Engineer: The target is the KH-like domain of the Haemophilus influenzae GTPase Der: QKMTTSLLTRILQMATDEHQPPMIGGRRIKLKYAHPGGYNPPIIVVHGNQMDKLPDSYKRYLSNYYRKSLKIIGSPIRLLFQEGS

The starting binder is an antibody Fv: VH: EVQLLESGGGLVQPGGSLRLSCAASGFPISSSRMSWVRQAPGKGLEWVSSIDRIIGITYYADSVKGRFTISRDNSKNTLYLQMNSLRAEDTAVYYCARGGRGKSKSTTGQPVWGQGTTVTVSS VL: QAVLTQPASLSASPGASASLTCTLRSGISVGDYTVYWYQQKPGSPPQYLLRYESDSNKQQGSGVPSRFSGSKDASANAGILLISGLQSEDEADYYCMIYQIVDEVFGGGTKLTVL

Backbone model:
């Protein structure tokens, strides 16, 4: 229920282990960690490299993964993607 | 040894339902992504549905969304495909398959296919 | 446009080599995907042959002879299955597949005839 950096980063690691982010230009997009960005709606901020190249389909995959993992029902979840640390 | 054995196929009228089963042996079904892939007579392979290993997120091809449901029972080491509102174009051999996403050089964790079960949807 | 395109048929002589292609549509690059290859003989289920992402990230299926190998042709945007030293039992349908994030996408298959 409460979103912490450690929980959100663990979920991110599980999601990327299940389906790796794509490679773009020969370099794999790297997702590093995640933290809460707000509530109502829940906002999850994901940090990594090449975030501007992450496909919308992968962002949707991550959103669904977080919804299932956090058992969020009946409200939208928003993911924000930030370059770097 | 790793084996997958499908069952539950048969002849059914359009609009009918069938439930396919896939009994797995030699590995825990929860340790791998599991999929259903079908092949219409004389045609190629078409992905139908998958379930991810750990938290069990399910995925469906557009052609079956809303009509088919993939599930698993880890205690029985069995994968299921509930097929509702069947249509003539669902006629195919249905294969259960284990995904092989893993370390690249290992001979373990590779894709495995079952023998298939035949579904015929006809008046 | 289909995501993966394979020629419908290919013929080659016993002892020769066959190069089966799996071409990705424009807009996606073969360099970004692991290409899986399956063999299917009439009346039988598909069988896993190998997967290839790069020379450092590939896997030969258990029991699959070393004369089967995978590679990529970046200029053609294609995965390649090479079968050297062709034998009559290599006559079969061959399918390529990729994961598009969560989707499993198959090519249409190539019927290899050994004459």
């Amino acid at each position: 229920q409460k979103m912490t950096t450690s929980l959100l980063t663990r979920i991110l690691q599980m999601a990327t282990d299940e389906h790796q982010p794509p490679m773009i230009g020969g370099r794999r997009i790297k997702l590093k960690y995640a933290h809460p960005g707000g509530y109502n709606p829940p906002i999850i901020v994901v940090h990594g490299n090449q975030m501007d190249k992450l496909p919308d389909s992968y962002k949707r995959y991550l959103s669904n993964y977080y919804r299932k993992s956090l058992k969020i029902i009946g409200s939208p979840i928003r993911l924000l993607f930030q370059e770097g640390s | 040894e790793v084996q997958l054995l499908e069952s539950g196929g048969g002849l059914v009228q359009p609009g009918g339902s069938l439930r396919l089963s896939c009994a797995a042996s030699g590995f825990p079904i929860s340790s791998s992504r599991m999929s259903w892939v079908r092949q219409a007579p004389g045609k190629g392979l078409e992905w139908v549905s998958s379930i991810d290993r750990i938290i069990g997120i399910t995925y469906y091809a557009d052609s079956v969304k809303g009509r088919f449901t993939i599930s698993r029972d880890n205690s029985k080491n069995t994968l299921y495909l509930q097929m509702n509102s069947l249509r003539a174009e669902d006629t195919a051999v249905y294969y259960c398959a284990r995904g092989g996403r893993g370390k690249s050089k290992s001979t373990t964790g590779q894709p495995v296919w079952g023998q298939g079960t035949t579904v015929t949807v006809s008046s | 446009q289909a995501v993966l395109t394979q020629p419908a048929s290919l013929s080659a002589s016993p002892g020769a080599s066959a190069s089966l292609t799996c071409t990705l549509r424009s807009g996606i690059s073969v360099g970004d995907y692991t290409v899986y290859w399956y063999q299917q003989k009439p009346g039988s289920p598909p069988q896993y042959l190998l997967r290839y992402e790069s020379d450092s990230n590939k896997q030969q299926g258990s029991g699959v002879p070393s004369r089967f190998s995978g590679s990529k042709d970046a200029s053609a945007n294609a995965g390649i299955l090479l079968i050297s030293g062709l034998q009559s039992e290599d006559e079969a349908d061959y399918y390529c597949m990729i994961y598009q994030i969560v989707d499993e996408v198959f090519g249409g298959g190539t019927k290899l005839t050994v004459l």

Where is the site?

Analyst: It spans a helical stretch including D17 and E18, a loop from H19 to R28, and a helical face bearing Y58, Y61, Y65 and K68. Target residues have no prefix, while H: and L: mark the heavy and light chains, each numbered sequentially. All structures and outcomes here are computed predictions, untested by experiment.

Engineer: The first trial is H:R53->Y in CDR-H2, where the arginine forms a salt bridge and a backbone hydrogen bond with E18. Does it bind better?

Analyst: No, predicted binding is worse. The pose shifts, and tyrosine lies against M14 and hydrogen-bonds to D17. These contacts probably fail to repay the lost charge pair.

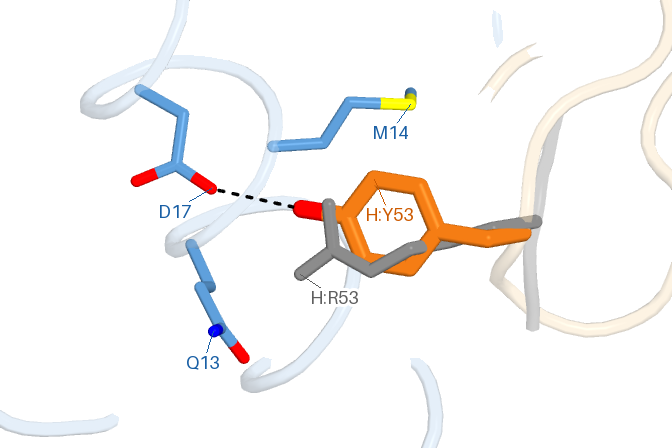
H:R53->Y near M14 and D17, with the old binder laid onto the new pose, the old side chain gray, the new one orange and target residues blue. The close-ups each come from a single predicted structure, whose polar contacts are dashed; the text follows the consensus of the predictions, so the two can differ.

Engineer: L:V102 in CDR-L3 rests against H19 and Y61. What consequence does L:V102->N have?

Analyst: Predicted binding becomes far weaker, and no reliable pose emerges. A polar amide likely suits those rings less well than a compact hydrocarbon does.

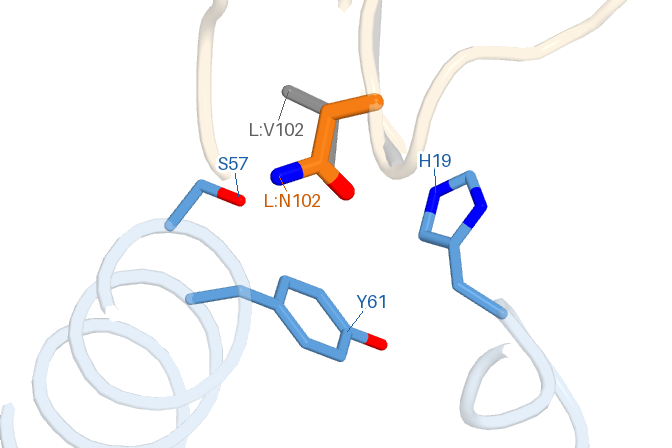
L:V102->N with H19, S57 and Y61.

Engineer: H:R33 in CDR-H1 and H:D52 in CDR-H2 both hydrogen-bond to H19, and the aspartate sits against the like-charged E18. Is H:R33->I + H:D52->Q stronger, weaker or unchanged?

Analyst: Weaker, as modelled. Both new residues touch E18, and glutamine also meets Y65 and hydrogen-bonds to Y61. Losing both bonds to H19 seems to outweigh any relief from charge repulsion.

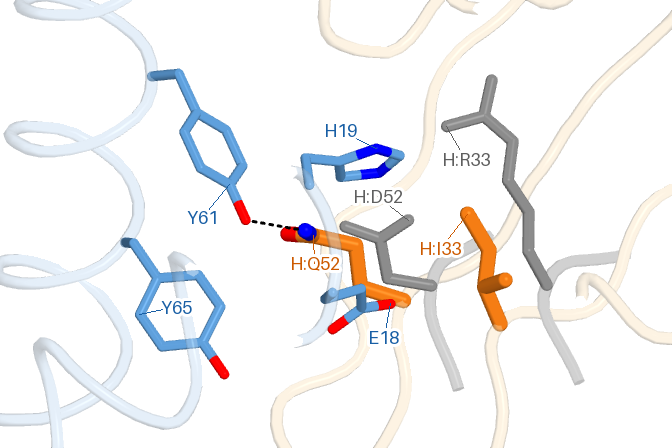
H:R33->I + H:D52->Q with E18, H19, Y61 and Y65.

Engineer: Does H:D52->K + L:D32->R push affinity up or down? Besides that aspartate by E18 and H19, it replaces one in CDR-L1 that touches M23.

Analyst: Sharply down in the prediction, with no dependable pose. Lysine might look a natural partner for E18, but two charges reverse together, so the cause is unresolved.

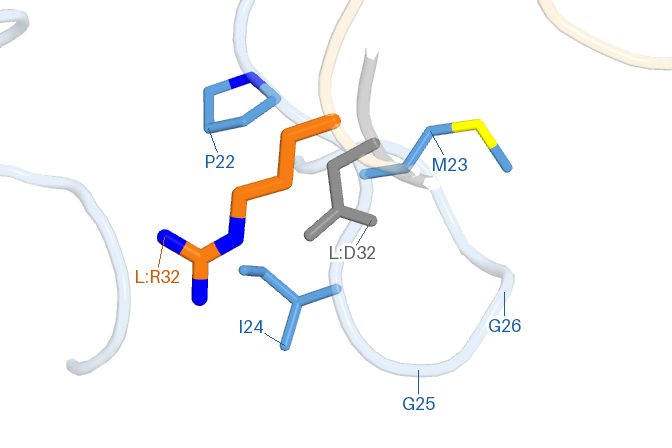
L:D32->R beside the target loop from P22 to G26.

Engineer: In CDR-H2, H:I57 lies against Y65 and K68, while H:Y59 grazes H19 and Y61. Before ordering H:I57->D + H:Y59->M, should I expect better or worse binding?

Analyst: Expect much worse; the binder finds no convincing placement. Burying a carboxylate where isoleucine sits could be costly, though the methionine may contribute too.

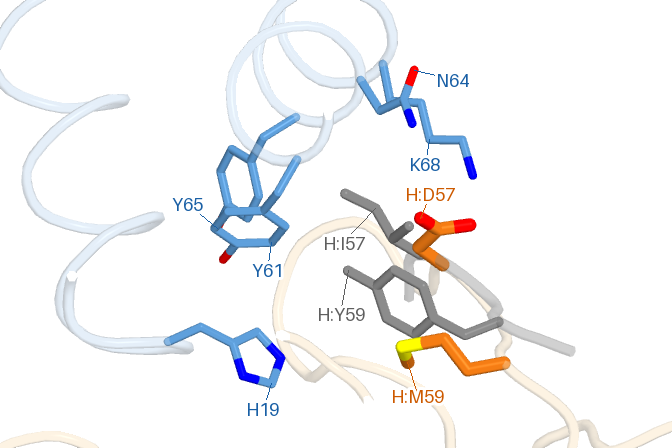
H:I57->D + H:Y59->M with H19, Y61, Y65 and K68.

Engineer: H:I55 contacts Y65 and K68, and L:G31 just brushes M23. Does H:I55->V + L:G31->R improve binding?

Analyst: Yes, predicted binding goes up, and this becomes the working design. Valine keeps both contacts, while arginine reaches G25 and hydrogen-bonds to its backbone. Elsewhere, H:R53 gains packing against E18 and L:I101 loses it against Y61. The added hold on the loop may help, but neither substitution is tested alone.

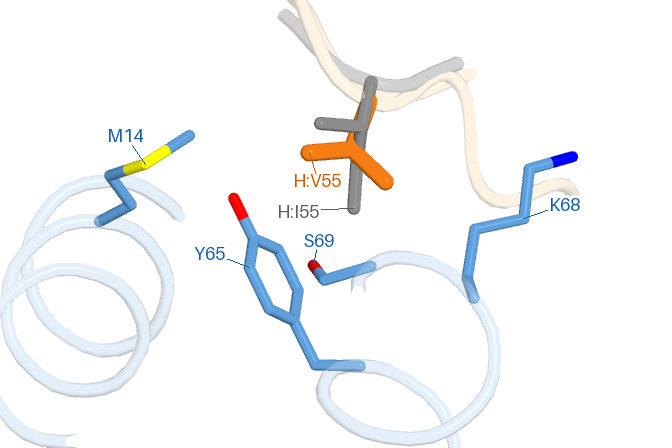
H:I55->V with M14, Y65, K68 and S69.

Engineer: What follows from H:I57->L + L:I101->G? The first isoleucine touches Y65 and K68. The second, in CDR-L3, touches P22 and Y58 and makes a backbone hydrogen bond to H19.

Analyst: Computed binding becomes far weaker, without a trustworthy pose. Glycine removes a hydrophobic side chain and may loosen the loop, although this trial cannot separate that from the leucine's effect.

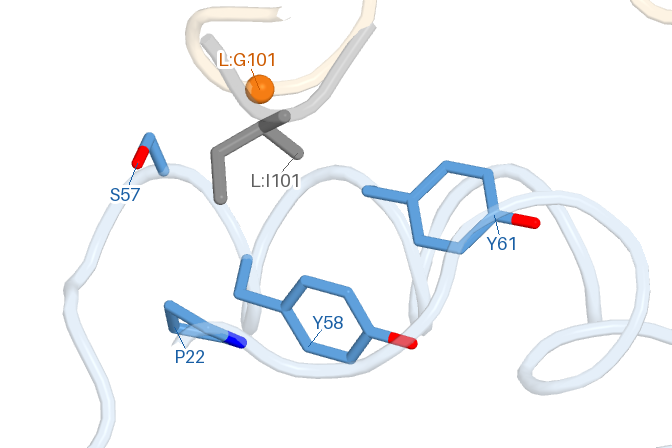
L:I101->G near P22, Y58 and Y61, with the variant laid onto the earlier design's pose.

Engineer: H:G102 in CDR-H3 has no consistent target contact. Sort H:G102->H into stronger, weaker or no change.

Analyst: Stronger, by prediction, so it joins the working design. Histidine sits against Q20 and hydrogen-bonds to it and to the E18 backbone. H:R53 and H:R101 also gain salt bridges to D17. The polar ring probably fills unused space and steadies its neighbours.

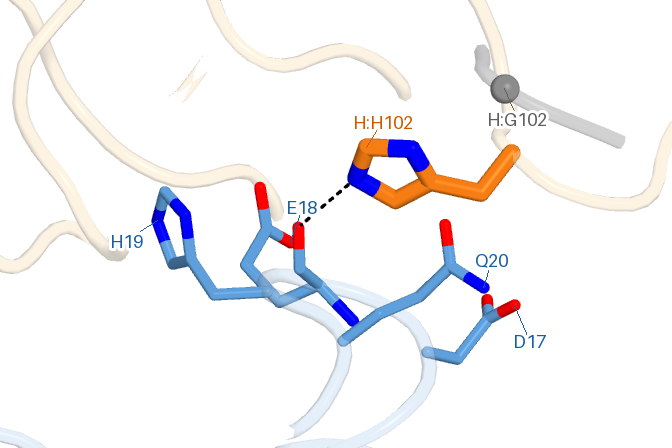
H:G102->H with D17, E18, H19 and Q20.

Engineer: Which way does L:V102->Q move affinity? The valine still contacts H19 and Y61.

Analyst: Down, as modelled. Glutamine keeps H19 but loses Y61. Together with the asparagine result, this suggests a preference for a nonpolar side chain that meets both rings.

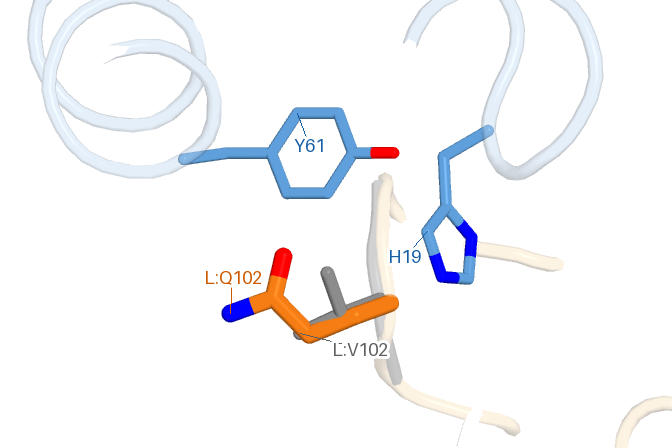
L:V102->Q with H19 and Y61.

Engineer: I'm considering H:R33->L + L:D32->G. The arginine bonds to H19, and the aspartate now touches M23 and I24 and hydrogen-bonds to the G25 and G26 backbone. Better or worse than the working design?

Analyst: Worse; predicted binding drops. Leucine only skims E18, glycine makes a backbone hydrogen bond to R28, and neighbouring light-chain residues lose packing against G25 and M23. Both substitutions remove hydrogen bonds, so either could be responsible.

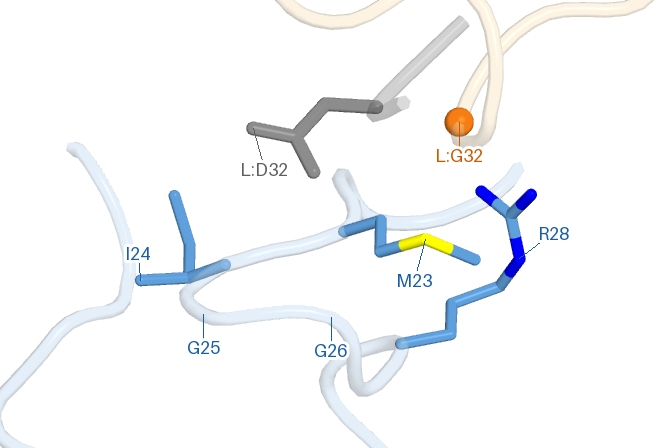
L:D32->G with M23, I24, G25, G26 and R28.

Engineer: H:G56 is now only faintly in contact with K68. Does H:G56->E help?

Analyst: No, predicted binding stays about the same, and glycine is kept. Glutamate finds no lasting partner, so a nearby lysine does not guarantee a salt bridge.

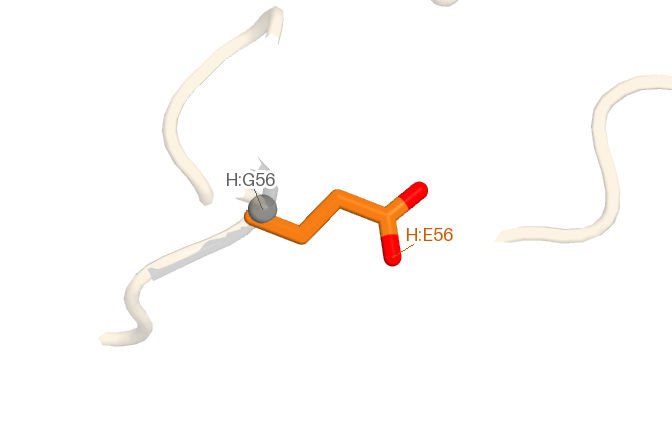
H:G56->E, with no target residue close enough to be drawn.

Engineer: What does H:D52->K + H:K103->A do? The aspartate still bonds to H19 beside E18, and the CDR-H3 lysine grazes D17.

Analyst: Predicted binding becomes much weaker, with no settled pose. Both pairs containing H:D52->K fare this way, which suggests that lysine fits poorly beside H19, though it is not isolated.

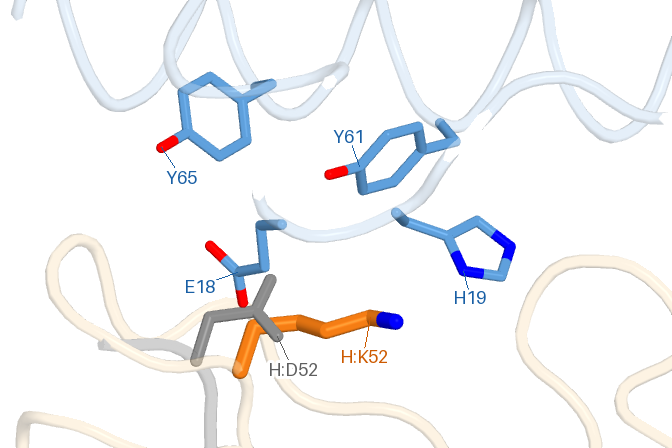
H:D52->K with E18, H19, Y61 and Y65.

Engineer: H:P28 in CDR-H1 makes no regular contact, and H:I57 still meets Y65 and K68. Where does H:P28->T + H:I57->L fall: stronger, weaker or unchanged?

Analyst: Stronger in the prediction, and both enter the working design. Threonine stays off the target, while leucine adds Y61 and N64 to the existing contacts. Broader packing along the helix is a plausible reason, though an indirect threonine effect remains possible. The result also points toward L:I101->G as the problem in the earlier leucine pair.

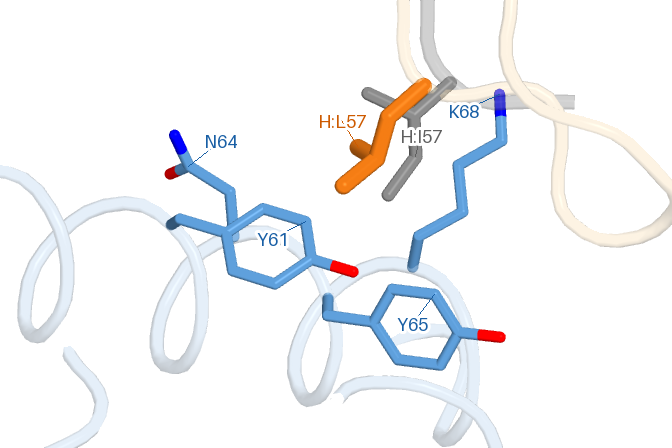
H:I57->L with Y61, N64, Y65 and K68.

Engineer: H:H102 now hydrogen-bonds to Q20 and the D17 backbone, and L:D32 holds the loop from M23 to G26. Is affinity up or down with H:H102->L + L:D32->A?

Analyst: Far down, as computed. Leucine scarcely reaches D17, E18 and Q20. Alanine keeps M23 and makes a backbone bond to R28, but the G25 and G26 bonds vanish, as does the salt bridge from H:R53 to D17. Neither new side chain can hydrogen-bond, which likely weakens two patches at once.

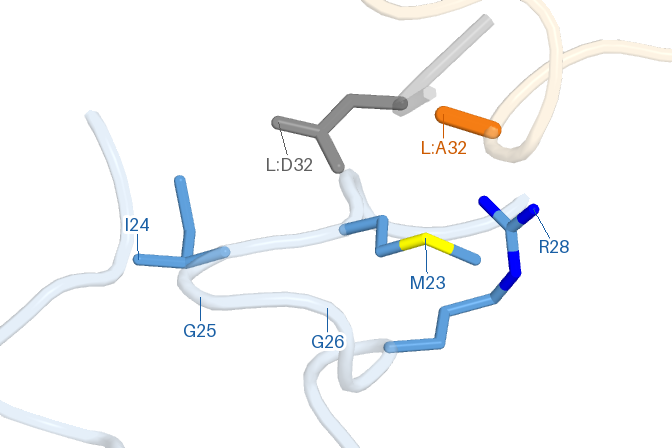
L:D32->A with M23, I24, G25, G26 and R28.

Engineer: Would H:D52->Y + L:Y33->F be a better or worse one to order? The aspartate contacts E18 and H19, and the CDR-L1 tyrosine brushes M23.

Analyst: Much worse; expected binding falls steeply. Phenylalanine still brushes M23. The new tyrosine meets E18 and Y61 without bonding to H19, and L:V102 loses both H19 and Y61. A bulky ring may crowd this junction, although the two substitutions are not separated.

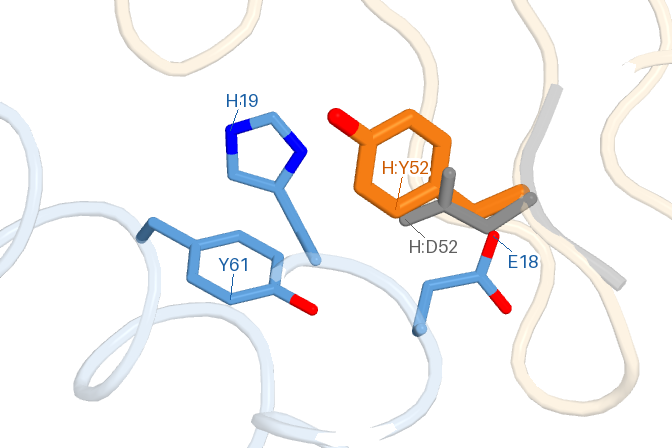
H:D52->Y with E18, H19 and Y61.

Engineer: H:L57 covers Y61, N64, Y65 and K68. Does H:L57->T bind better?

Analyst: No, it is predicted to bind far worse. The pose moves, threonine rests against S69 instead, and H:V55 loses K68. A small polar residue apparently cannot cover this face as leucine or isoleucine does, which also fits the aspartate result.

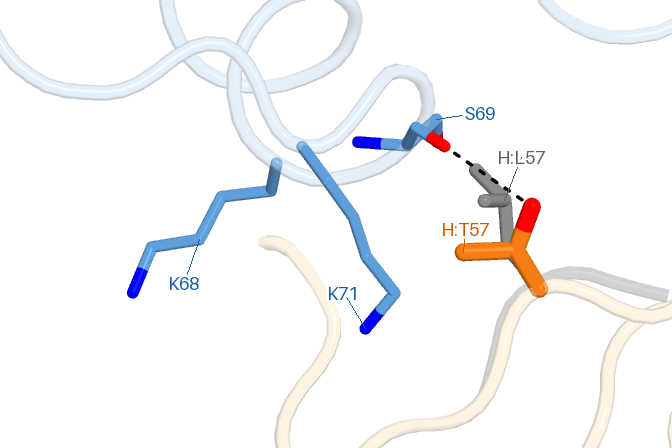
H:L57->T near K68, S69 and K71, with the old binder laid onto the new pose.

Engineer: H:Y59 now leans on Y61, and H:H102 engages D17 and Q20. What is the effect of H:Y59->T + H:H102->S?

Analyst: Modelled binding becomes far weaker. Threonine has no stable contact, serine keeps only a hydrogen bond to Q20, and H:L57 loses K68. The smaller side chains probably give up too much packing, though their separate shares are unknown.

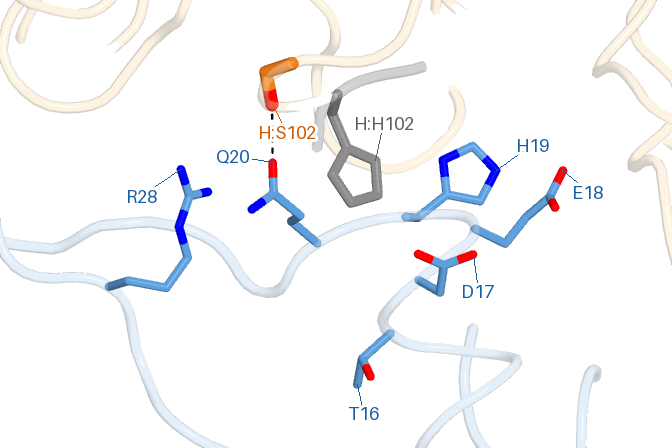
H:H102->S with D17, E18, H19 and Q20.

Engineer: H:R101 in CDR-H3 forms a salt bridge with D17. Is H:R101->Y stronger, weaker or no change?

Analyst: Essentially no predicted change, so arginine stays. Tyrosine lies against D17 and hydrogen-bonds to it, perhaps compensating for the lost charge pair.

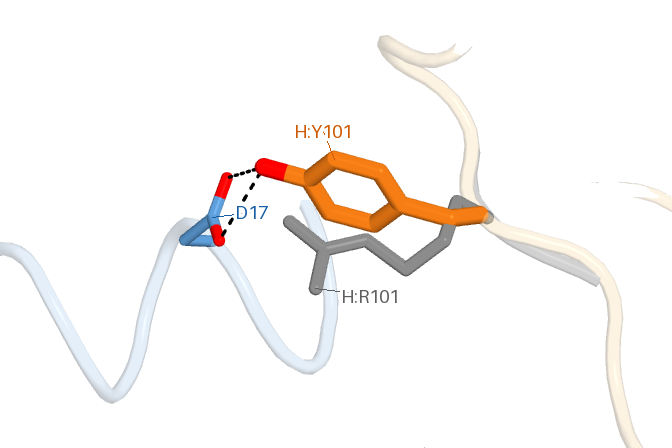
H:R101->Y with D17.

Engineer: Which design comes out best overall?

Analyst: The one carrying H:P28->T + H:I55->V + H:I57->L + H:G102->H + L:G31->R. It has a confidently modelled interface and is predicted to bind far better than the start: VH: EVQLLESGGGLVQPGGSLRLSCAASGFTISSSRMSWVRQAPGKGLEWVSSIDRIVGLTYYADSVKGRFTISRDNSKNTLYLQMNSLRAEDTAVYYCARGGRHKSKSTTGQPVWGQGTTVTVSS VL: QAVLTQPASLSASPGASASLTCTLRSGISVRDYTVYWYQQKPGSPPQYLLRYESDSNKQQGSGVPSRFSGSKDASANAGILLISGLQSEDEADYYCMIYQIVDEVFGGGTKLTVL

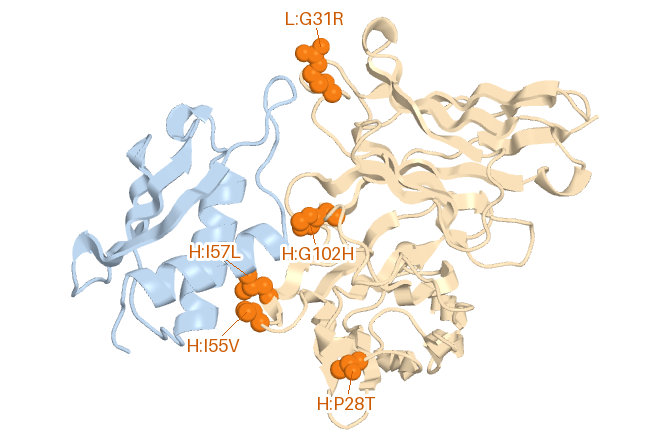
The final complex, with the target pale blue, the binder pale orange and side chains that differ from the start as orange spheres.

Engineer: So what does this target want from a binder?

Analyst: The predictions favor hydrophobic side chains along the tyrosine-rich helix: H:L57 across Y61 to K68, H:V55 beside it, L:V102 against H19 and Y61, and L:I101 against P22 and Y58.

From D17 to Q20, they favor polar partners. H:R53 pairs with both acids, H:H102 supplies packing and hydrogen bonds, and H:R33 and H:D52 bond to H19, despite the like charge of E18 beside the aspartate. Farther along the loop, they favor designs with L:R31 and L:D32 against G25 and G26, whose backbone offers hydrogen bonds. Several of these preferences rest on paired substitutions.

H:G56 tolerates glutamate and H:R101 tolerates tyrosine, without gain. The predictions argue against polar replacements for H:L57 or L:V102, larger residues in place of H:D52, and removing the side chains that hydrogen-bond to the target loop.